A lysine stands at one end of a long, greasy stripe of leucine, valine and isoleucine side chains on a putative pterin-4-alpha-carbinolamine dehydratase from Gammaproteobacteria. That helical stripe was the site for a nanobody (VHH) design. All structures and binding outcomes described here were computational estimates, and none was measured.

Target sequence: MDLTEEDELFGALSGWGREPESGVRKLVKTYRFRNFVEAIQFANDVKDISEKENHHPSLLIEWGRVTVSWWTHTAGGLRRNDYIMAAKTDLVYAVNNLIHRLQTIPET

Starting nanobody: QVQLQESGGGLEQPGGSLRLSCATSGVTSGILLIGWYRQAPGKQRELVATFLIFGKPYYADFVEGRFTISRDNAKNTVYLQMNGLRPEDTAVYYCHAVRLEGGLSFYDHYWGQGTQVTVSS

The predicted pose of the binder on its target:
């Protein structure tokens, strides 16, 4: 993956940072929730996609927020799959927000 | 545009079974959720079951254990297997899809015309 392609993949993401940490570039985003229960539920959903794809993030779980970091350990940095997993993480969050609003829909 | 067509409703006795089908067509890329709602007379539409993104099923609390959502991707069809039917399951059942529009904050909802399920002794 060349730098131009990486910049295009990064540009397709919203709200992610590419933060170097001890010389390792990572994709990092913090998601917000109403409480700790919702934060844990989200983290479990991220665990599910991580196990399915056999690619694992770091997760910092706090009351009302989860910080997700993706990188490729064997590469010491970012690869295409890290950007793919970041996009999938955003979709998990979007769906979790939708399901609360979709329990009932008023008559139109 | 996503087009949704339900079938399989009908009259059943308490304890009976029905299988609902929802055929999907049109522009199906970007579907985040696809599944079933129901509406009894005088009530709001309520979620019954849906596939979440990546194929994870979700069931409303009142449904768990009796109904099973499934799909056949080759036929572009989503099913609701309804077992142990009760009179309170009487409703119009709607196929429903949510499709993502630009940005993660914009969603379009798509509905079928509904199929009547009636459970009476």
């Amino acid at each position: 993956m060349d730098l131009t392609e990486e910049d295009e993949l990064f540009g397709a993401l919203s709200g992610w940072g590419r933060e170097p940490e001890s010389g390792v570039r990572k994709l990092v985003k913090t998601y917000r929730f109403r409480n700790f229960v919702e934060a844990i539920q989200f983290a479990n959903d991220v665990k599910d996609i991580s196990e399915k794809e056999n690619h694992h993030p770091s997760l910092l779980i706090e009351w009302g927020r989860v910080t997700v970091s993706w990188w490729t350990h064997t590469a010491g940095g970012l690869r295409r799959n890290d950007y793919i997993m970041a996009a999938k993480t955003d979709l998990v969050y979007a769906v979790n927000n939708l399901i609360h609003r979709l329990q009932t829909i008023p008559e139109t | 545009q996503v087009q949704l067509q339900e079938s399989g409703g009908g009259l059943e006795q308490p304890g009976g079974s029905l299988r609902l089908s929802c055929a999907t067509s049109g522009v199906t890329s970007g579907i985040l959720l696809i599944g079933w709602y129901r509406q009894a007379p005088g009530k709001q539409r309520e979620l019954v079951a849906t596939f979440l993104i990546f194929g994870k099923p979700y069931y409303a609390d009142f449904v768990e254990g009796r109904f099973t959502i499934s799909r056949d991707n080759a036929k572009n069809t989503v099913y609701l297997q309804m077992n142990g039917l009760r009179p309170e399951d009487t409703a119009v059942y709607y196929c429903h899809a949510v499709r993502l529009e630009g940005g993660l904050s914009f969603y379009d909802h798509y509905w079928g015309q509904g199929t009547q399920v009636t459970v009476s002794s």

Positions were numbered sequentially along each chain, without an antibody numbering scheme. The lysine was target K88, and the stripe ran through L91, V92, V95, L98, I99 and L102, with I49 alongside. In the starting model, the nanobody's CDR loops covered much of this surface, while its framework met the target's tail, from L102 to E107. Each candidate was built on the best design so far, called the baseline, and compared with it.

## Candidate 1: K56Y

K56Y, in the nanobody's CDR2, was predicted to bind worse. The lysine had formed a salt bridge with target D45, and with tyrosine in its place the model could not settle on a reliable complex. Tyrosine can donate a hydrogen bond but carries no positive charge, so the lost charge pairing was a likely cause. The starting design remained the baseline.

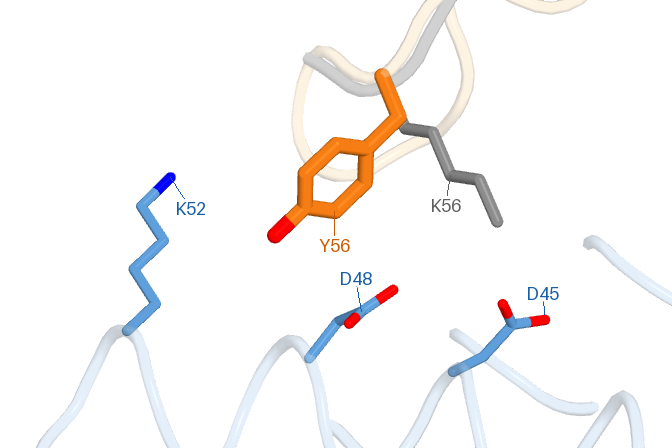
K56Y laid onto the earlier design's pose near target D45, D48 and K52, with the old side chain in gray, the new one in orange and target residues in blue. Only one of the repeated predictions is pictured each time, with dashes for its possible hydrogen bonds; the discussion ignores those that don't recur across predictions.

## Candidate 2: L100F

Predicted affinity was lower with L100F in CDR3. The leucine had only grazed target L91, and the phenylalanine variant had no dependable placement on the target. A rigid ring may have been awkward at this edge of the interface, although such a faint original contact explained little. The substitution was dropped.

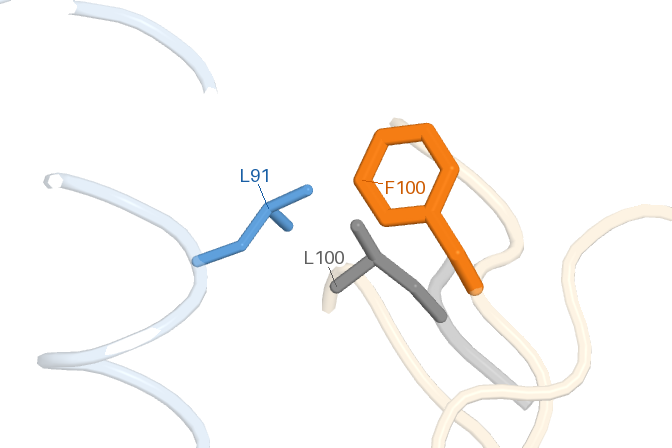
L100F laid onto the earlier design's pose, beside target L91.

## Candidate 3: Y58W

The CDR2 substitution Y58W gave a predicted gain. Tyrosine had rested against target I99 and formed a hydrogen bond with Q103. Tryptophan kept the I99 contact and lay against Q103 instead of hydrogen bonding to it. Its larger ring probably offered better cover for this end of the stripe.

The framework gave up some contacts along the way. Nanobody Y37 no longer pressed against target L102, and the backbone hydrogen bonds from nanobody R45 to target I105 and from nanobody L47 to target Q103 disappeared. The design came out ahead despite those losses, and Y58W entered the baseline.

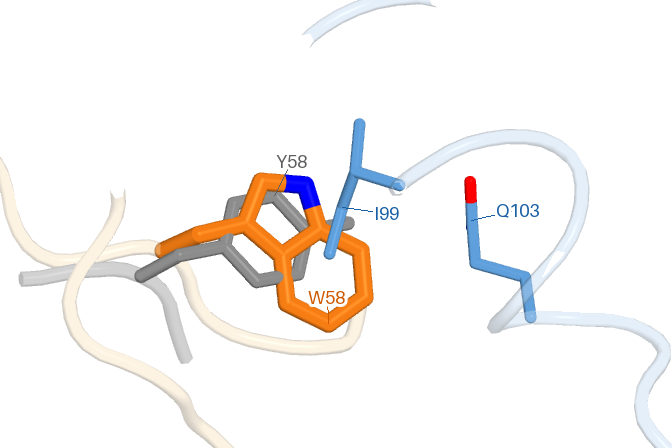
Y58W with target I99 and Q103.

## Candidate 4: F54L + W58L

F54L + W58L, both in CDR2, was predicted to bind far worse. Nanobody F54 had nestled among target I49, K88 and V92, while W58 covered I99 and Q103. With both rings reduced to leucine, no credible binding arrangement emerged. Nonpolar surface had been removed at both ends of the stripe, but this candidate alone could not show which change mattered. Neither was kept.

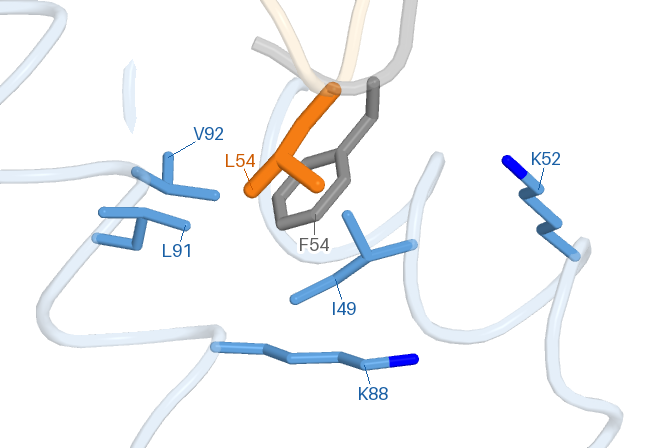
F54L with target I49, K52, K88, L91 and V92.

## Candidate 5: H96W + H109R

The CDR3 pair H96W + H109R was inferior by the score. Both histidines had made only glancing contact with target L102. The new tryptophan sat firmly against that leucine, and the arginine formed a salt bridge with target E107, but nanobody V98 lost its contact with target L98.

One reading was that the larger side chains gained contacts toward the tail at the expense of the fit in the middle of the stripe. The blame could not be divided between them, and the baseline stayed as it was.

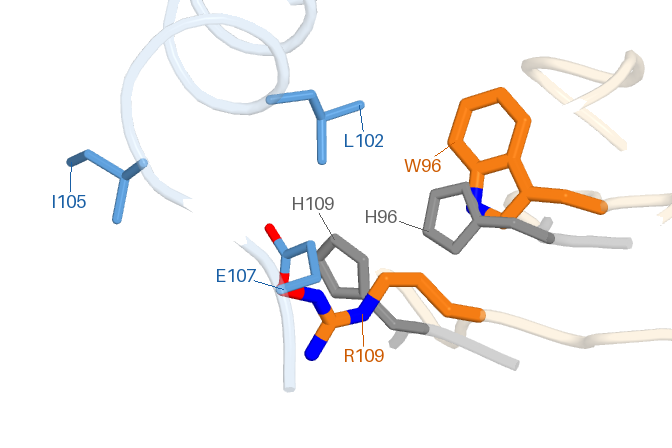
H96W + H109R with target L102, I105 and E107.

## Candidate 6: L100M

L100M left predicted affinity about the same. In this baseline, the CDR3 leucine had no consistent partner on the target, and methionine merely brushed L91. Elsewhere, nanobody F54 picked up target L91 and nanobody L104 reached target A94, without a net benefit. This peripheral position seemed to accept a flexible chain more readily than the ring tried earlier. L100 was retained.

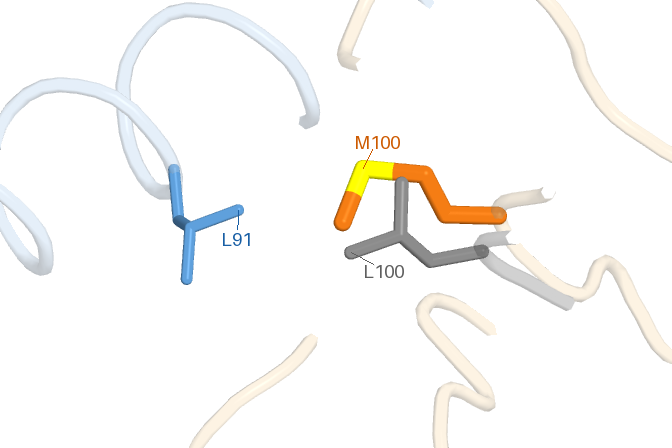
L100M beside target L91.

## Candidate 7: F54L

On its own, F54L produced a large predicted loss. The CDR2 ring had contacted target I49, K88 and V92, and the leucine version could not be placed with confidence. Leucine is also hydrophobic, so shape or reach within this particular loop was the likelier problem. This substitution was enough to account for a loss like that of candidate 4, leaving the effect of W58L unknown. The baseline kept F54.

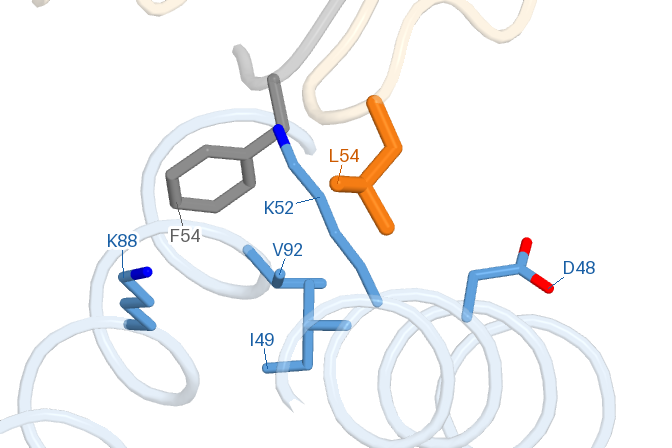
F54L with target D48, I49, K52, K88 and V92.

## Candidate 8: K56Y

K56Y, now in the design carrying W58, was predicted to bind far worse. Once again the CDR2 lysine's salt bridge with target D45 was removed, and once again the model found no trustworthy complex. The same direction in both backgrounds suggested that a positive charge suited this acidic patch beside the stripe. K56 stayed.

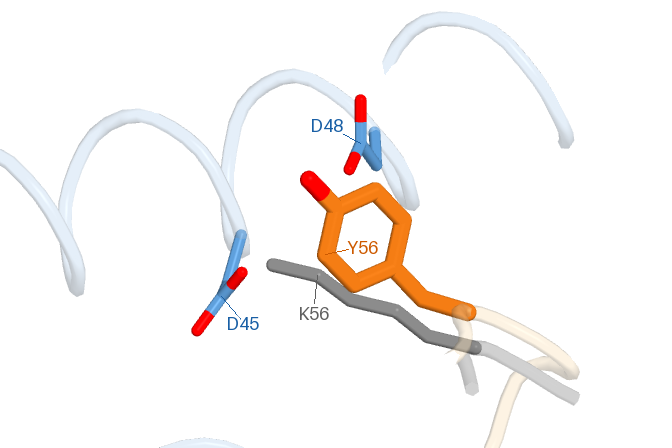
K56Y with target D45 and D48.

## Candidate 9: F54A

Predicted affinity was much lower with F54A. Alanine left only a methyl group where the CDR2 ring had met target I49, V92 and K88, and the variant's position on the target became uncertain. A methyl group was presumably too short to reach those hydrophobic side chains or the carbon stem of the lysine. The baseline was unchanged.

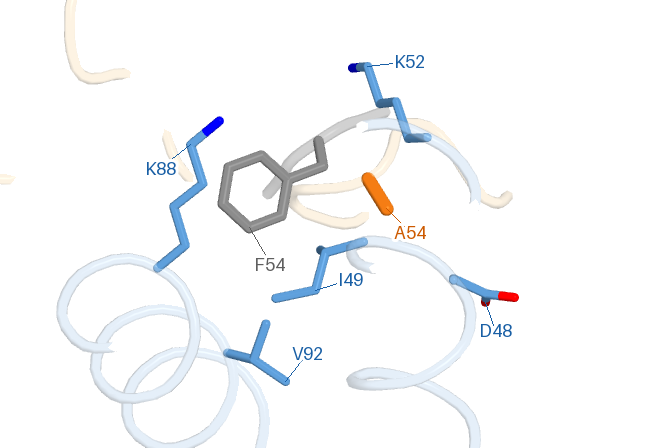
F54A with target D48, I49, K52, K88 and V92.

## Candidate 10: L52A + F54L

L52A + F54L, both in CDR2, was predicted to bind better. Nanobody L52 had lain across target V95 and I99, whereas alanine only skimmed V95. At position 54, leucine contacted target L91 and V92 in place of the ring's I49, K88 and V92. Nearby, nanobody T50 gained a contact with target I99, and nanobody I53 lost its contact with V95.

The comparison with candidate 7 was instructive: the same F54L had been a large predicted loss while L52 was present. Shrinking position 52 may have let the loop settle differently, bringing L54 and T50 onto the stripe. L52A was never tried alone, so its benefit was established only alongside L54. Both substitutions entered the baseline.

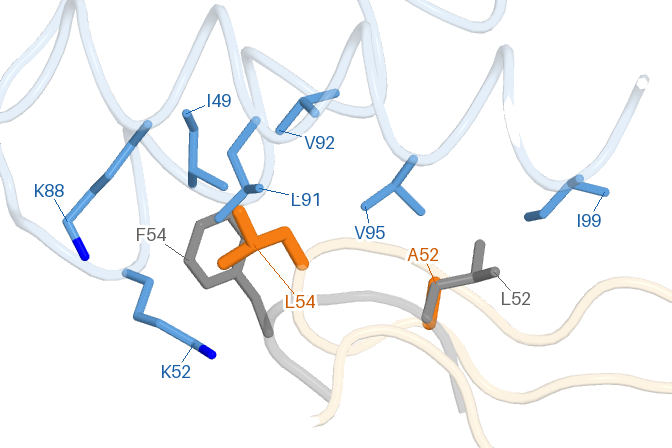
L52A + F54L with target I49, K52, K88, L91, V92, V95 and I99.

## Candidate 11: L32E + T50N

A large predicted loss followed L32E + T50N. Nanobody L32, in CDR1, had leaned on target L91 and V95, and T50, in CDR2, on I99. The variant yielded no convincing complex. Burying a charged glutamate or a polar amide against hydrocarbon means giving up water without gaining hydrogen bond partners, so either change could have been responsible. Both were discarded.

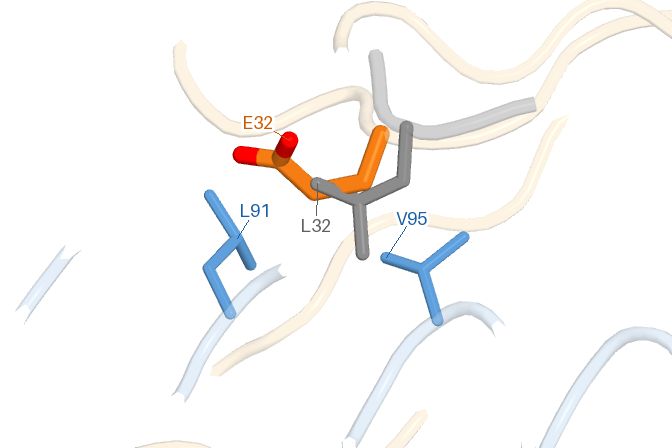
L32E with target L91 and V95.

## Candidate 12: G30N

G30N made no appreciable difference to predicted affinity. Neither the glycine nor the asparagine at this CDR1 position made lasting contact with the target, so the added amide apparently had nothing there to help or hinder. The baseline kept its glycine.

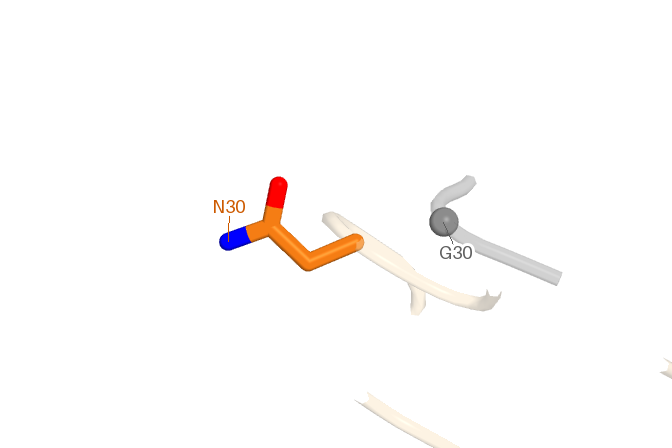
G30N, with no target residue close enough to be drawn.

## Candidate 13: V98D

With V98D in CDR3, the nanobody was predicted to bind far worse. Its valine had sat against target L98, in the middle of the stripe, and the aspartate variant had no well-defined binding mode. The two side chains are similar in size, which pointed to the cost of putting a negative charge against leucine. As a single substitution, this was cleaner evidence than candidate 11 that the stripe disfavored charge. V98 was retained.

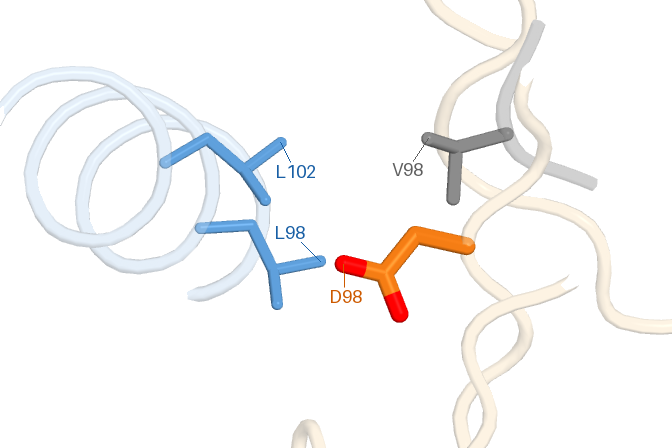
Nanobody V98D with target L98 and L102.

## Candidate 14: L104S

L104S was level with the baseline by the score. The CDR3 leucine had touched target D90, while serine made no persistent contact. A leucine against a charged aspartate offers little hydrophobic benefit, which may explain why the contact was dispensable. The substitution was not carried forward.

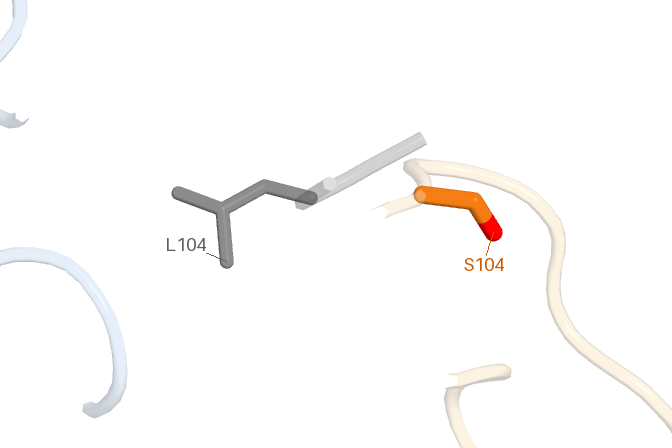
L104S, with the old binder laid onto the new pose and no target residue close enough to be drawn.

## Candidate 15: L54I

Predicted affinity was higher with L54I in CDR2. Leucine had contacted target L91 and V92. Isoleucine held on to both and also reached I49 and K88, which the original phenylalanine had touched.

Leucine and isoleucine have the same atoms, but isoleucine branches closer to the backbone. That shape probably fitted the space between these target residues better, at least in a loop carrying A52. I54 became part of the baseline.

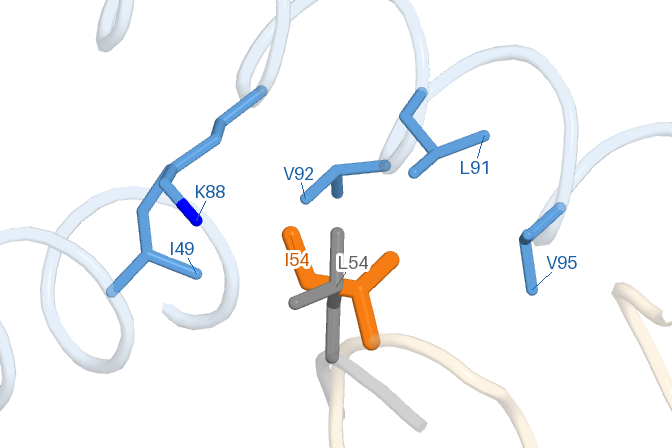
L54I with target I49, K88, L91, V92 and V95.

## Candidate 16: L104P + S105Y

L104P + S105Y brought neither a predicted gain nor a predicted loss. In this baseline, neither CDR3 position engaged the target consistently, and that stayed true after the substitutions. Even a backbone-restricting proline next to a bulky tyrosine was tolerated, probably because this stretch lay outside the main interface. The pair was not adopted.

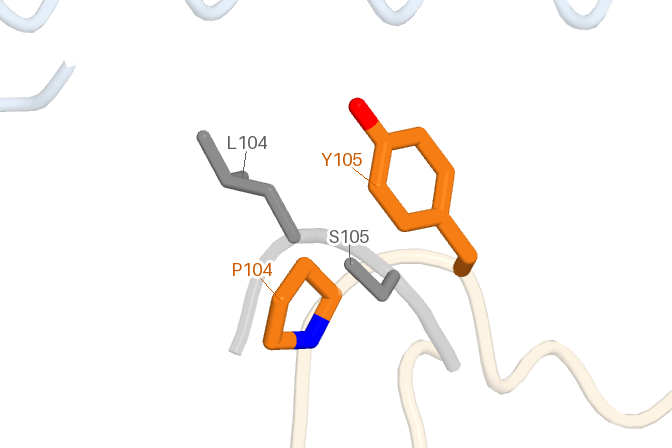
L104P + S105Y, with no target residue close enough to be drawn.

## Candidate 17: S105Y

S105Y alone was predicted to bind about as well as the baseline. Like the serine it replaced, the CDR3 tyrosine found no regular partner on the target. This made it unlikely that the previous pair had hidden two opposing effects. S105 stayed in place.

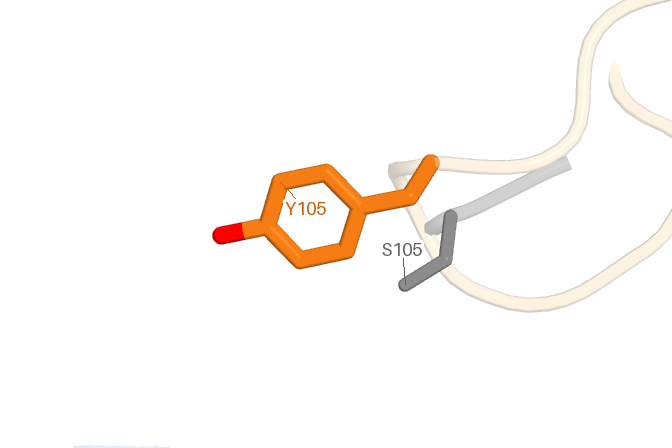
S105Y, with no target residue close enough to be drawn.

## Candidate 18: I54F + Y107Q

I54F + Y107Q was far inferior by the score. In CDR2, phenylalanine kept the contacts with target I49, L91 and V92 but lost K88. In CDR3, tyrosine had rested on target L98, whereas glutamine only brushed L98 and R101. The salt bridge from nanobody K56, which in this baseline went to target D48, also disappeared. New contacts from nanobody L32, Q44 and L104, to target V95, P106 and L91 respectively, did not compensate.

The ring may have fitted poorly in the loop carrying A52, or the glutamine may have left target L98 too exposed. The two effects could not be separated, and neither substitution was kept.

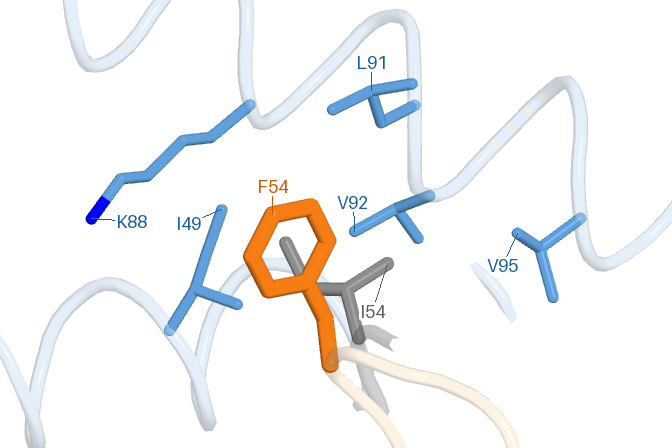
I54F with target I49, K88, L91, V92 and V95.

## What this target wants

The best design overall was candidate 15, which differed from the start by L52A + F54I + Y58W, all in CDR2. It was predicted to bind far better than the starting nanobody, although its modelled interface was only moderately confident.

Final nanobody: QVQLQESGGGLEQPGGSLRLSCATSGVTSGILLIGWYRQAPGKQRELVATFAIIGKPWYADFVEGRFTISRDNAKNTVYLQMNGLRPEDTAVYYCHAVRLEGGLSFYDHYWGQGTQVTVSS

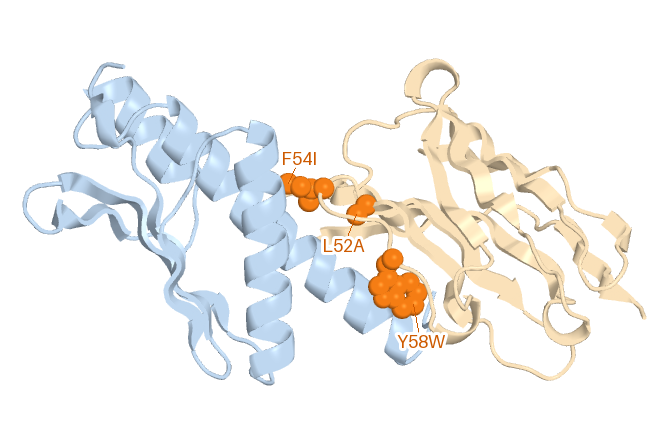
The whole final complex, with the target in pale blue, the nanobody in pale orange and the side chains that differ from the start as orange spheres.

The predictions favored well-fitted nonpolar cover along the stripe. At one end, nanobody I54 met target I49, K88, L91 and V92, with I53 also against L91. At the other, the broad ring of W58 covered target I99 and Q103. Between them, nanobody V98, Y107 and L33 lay against target L98, and L33 and T50 against I99. Nanobody L47 and H96 contacted target L102, and W111 met T108, though the value of these contacts was never isolated.

Position 54 did best with isoleucine, paired with a small alanine at 52. With leucine at 52, the predictions preferred phenylalanine to leucine or alanine, so these positions were best chosen together. They also favored a positive side chain at 56, facing target D45 or D48, and a hydrophobic one at 98.

The changes to avoid, by these predictions, were placing charge against the stripe, replacing K56 with tyrosine and adding bulky side chains at 100 or at 96 and 109 together. The substitutions tried at nanobody positions 30, 104 and 105, which had little or no contact with the target, left predicted binding essentially unchanged.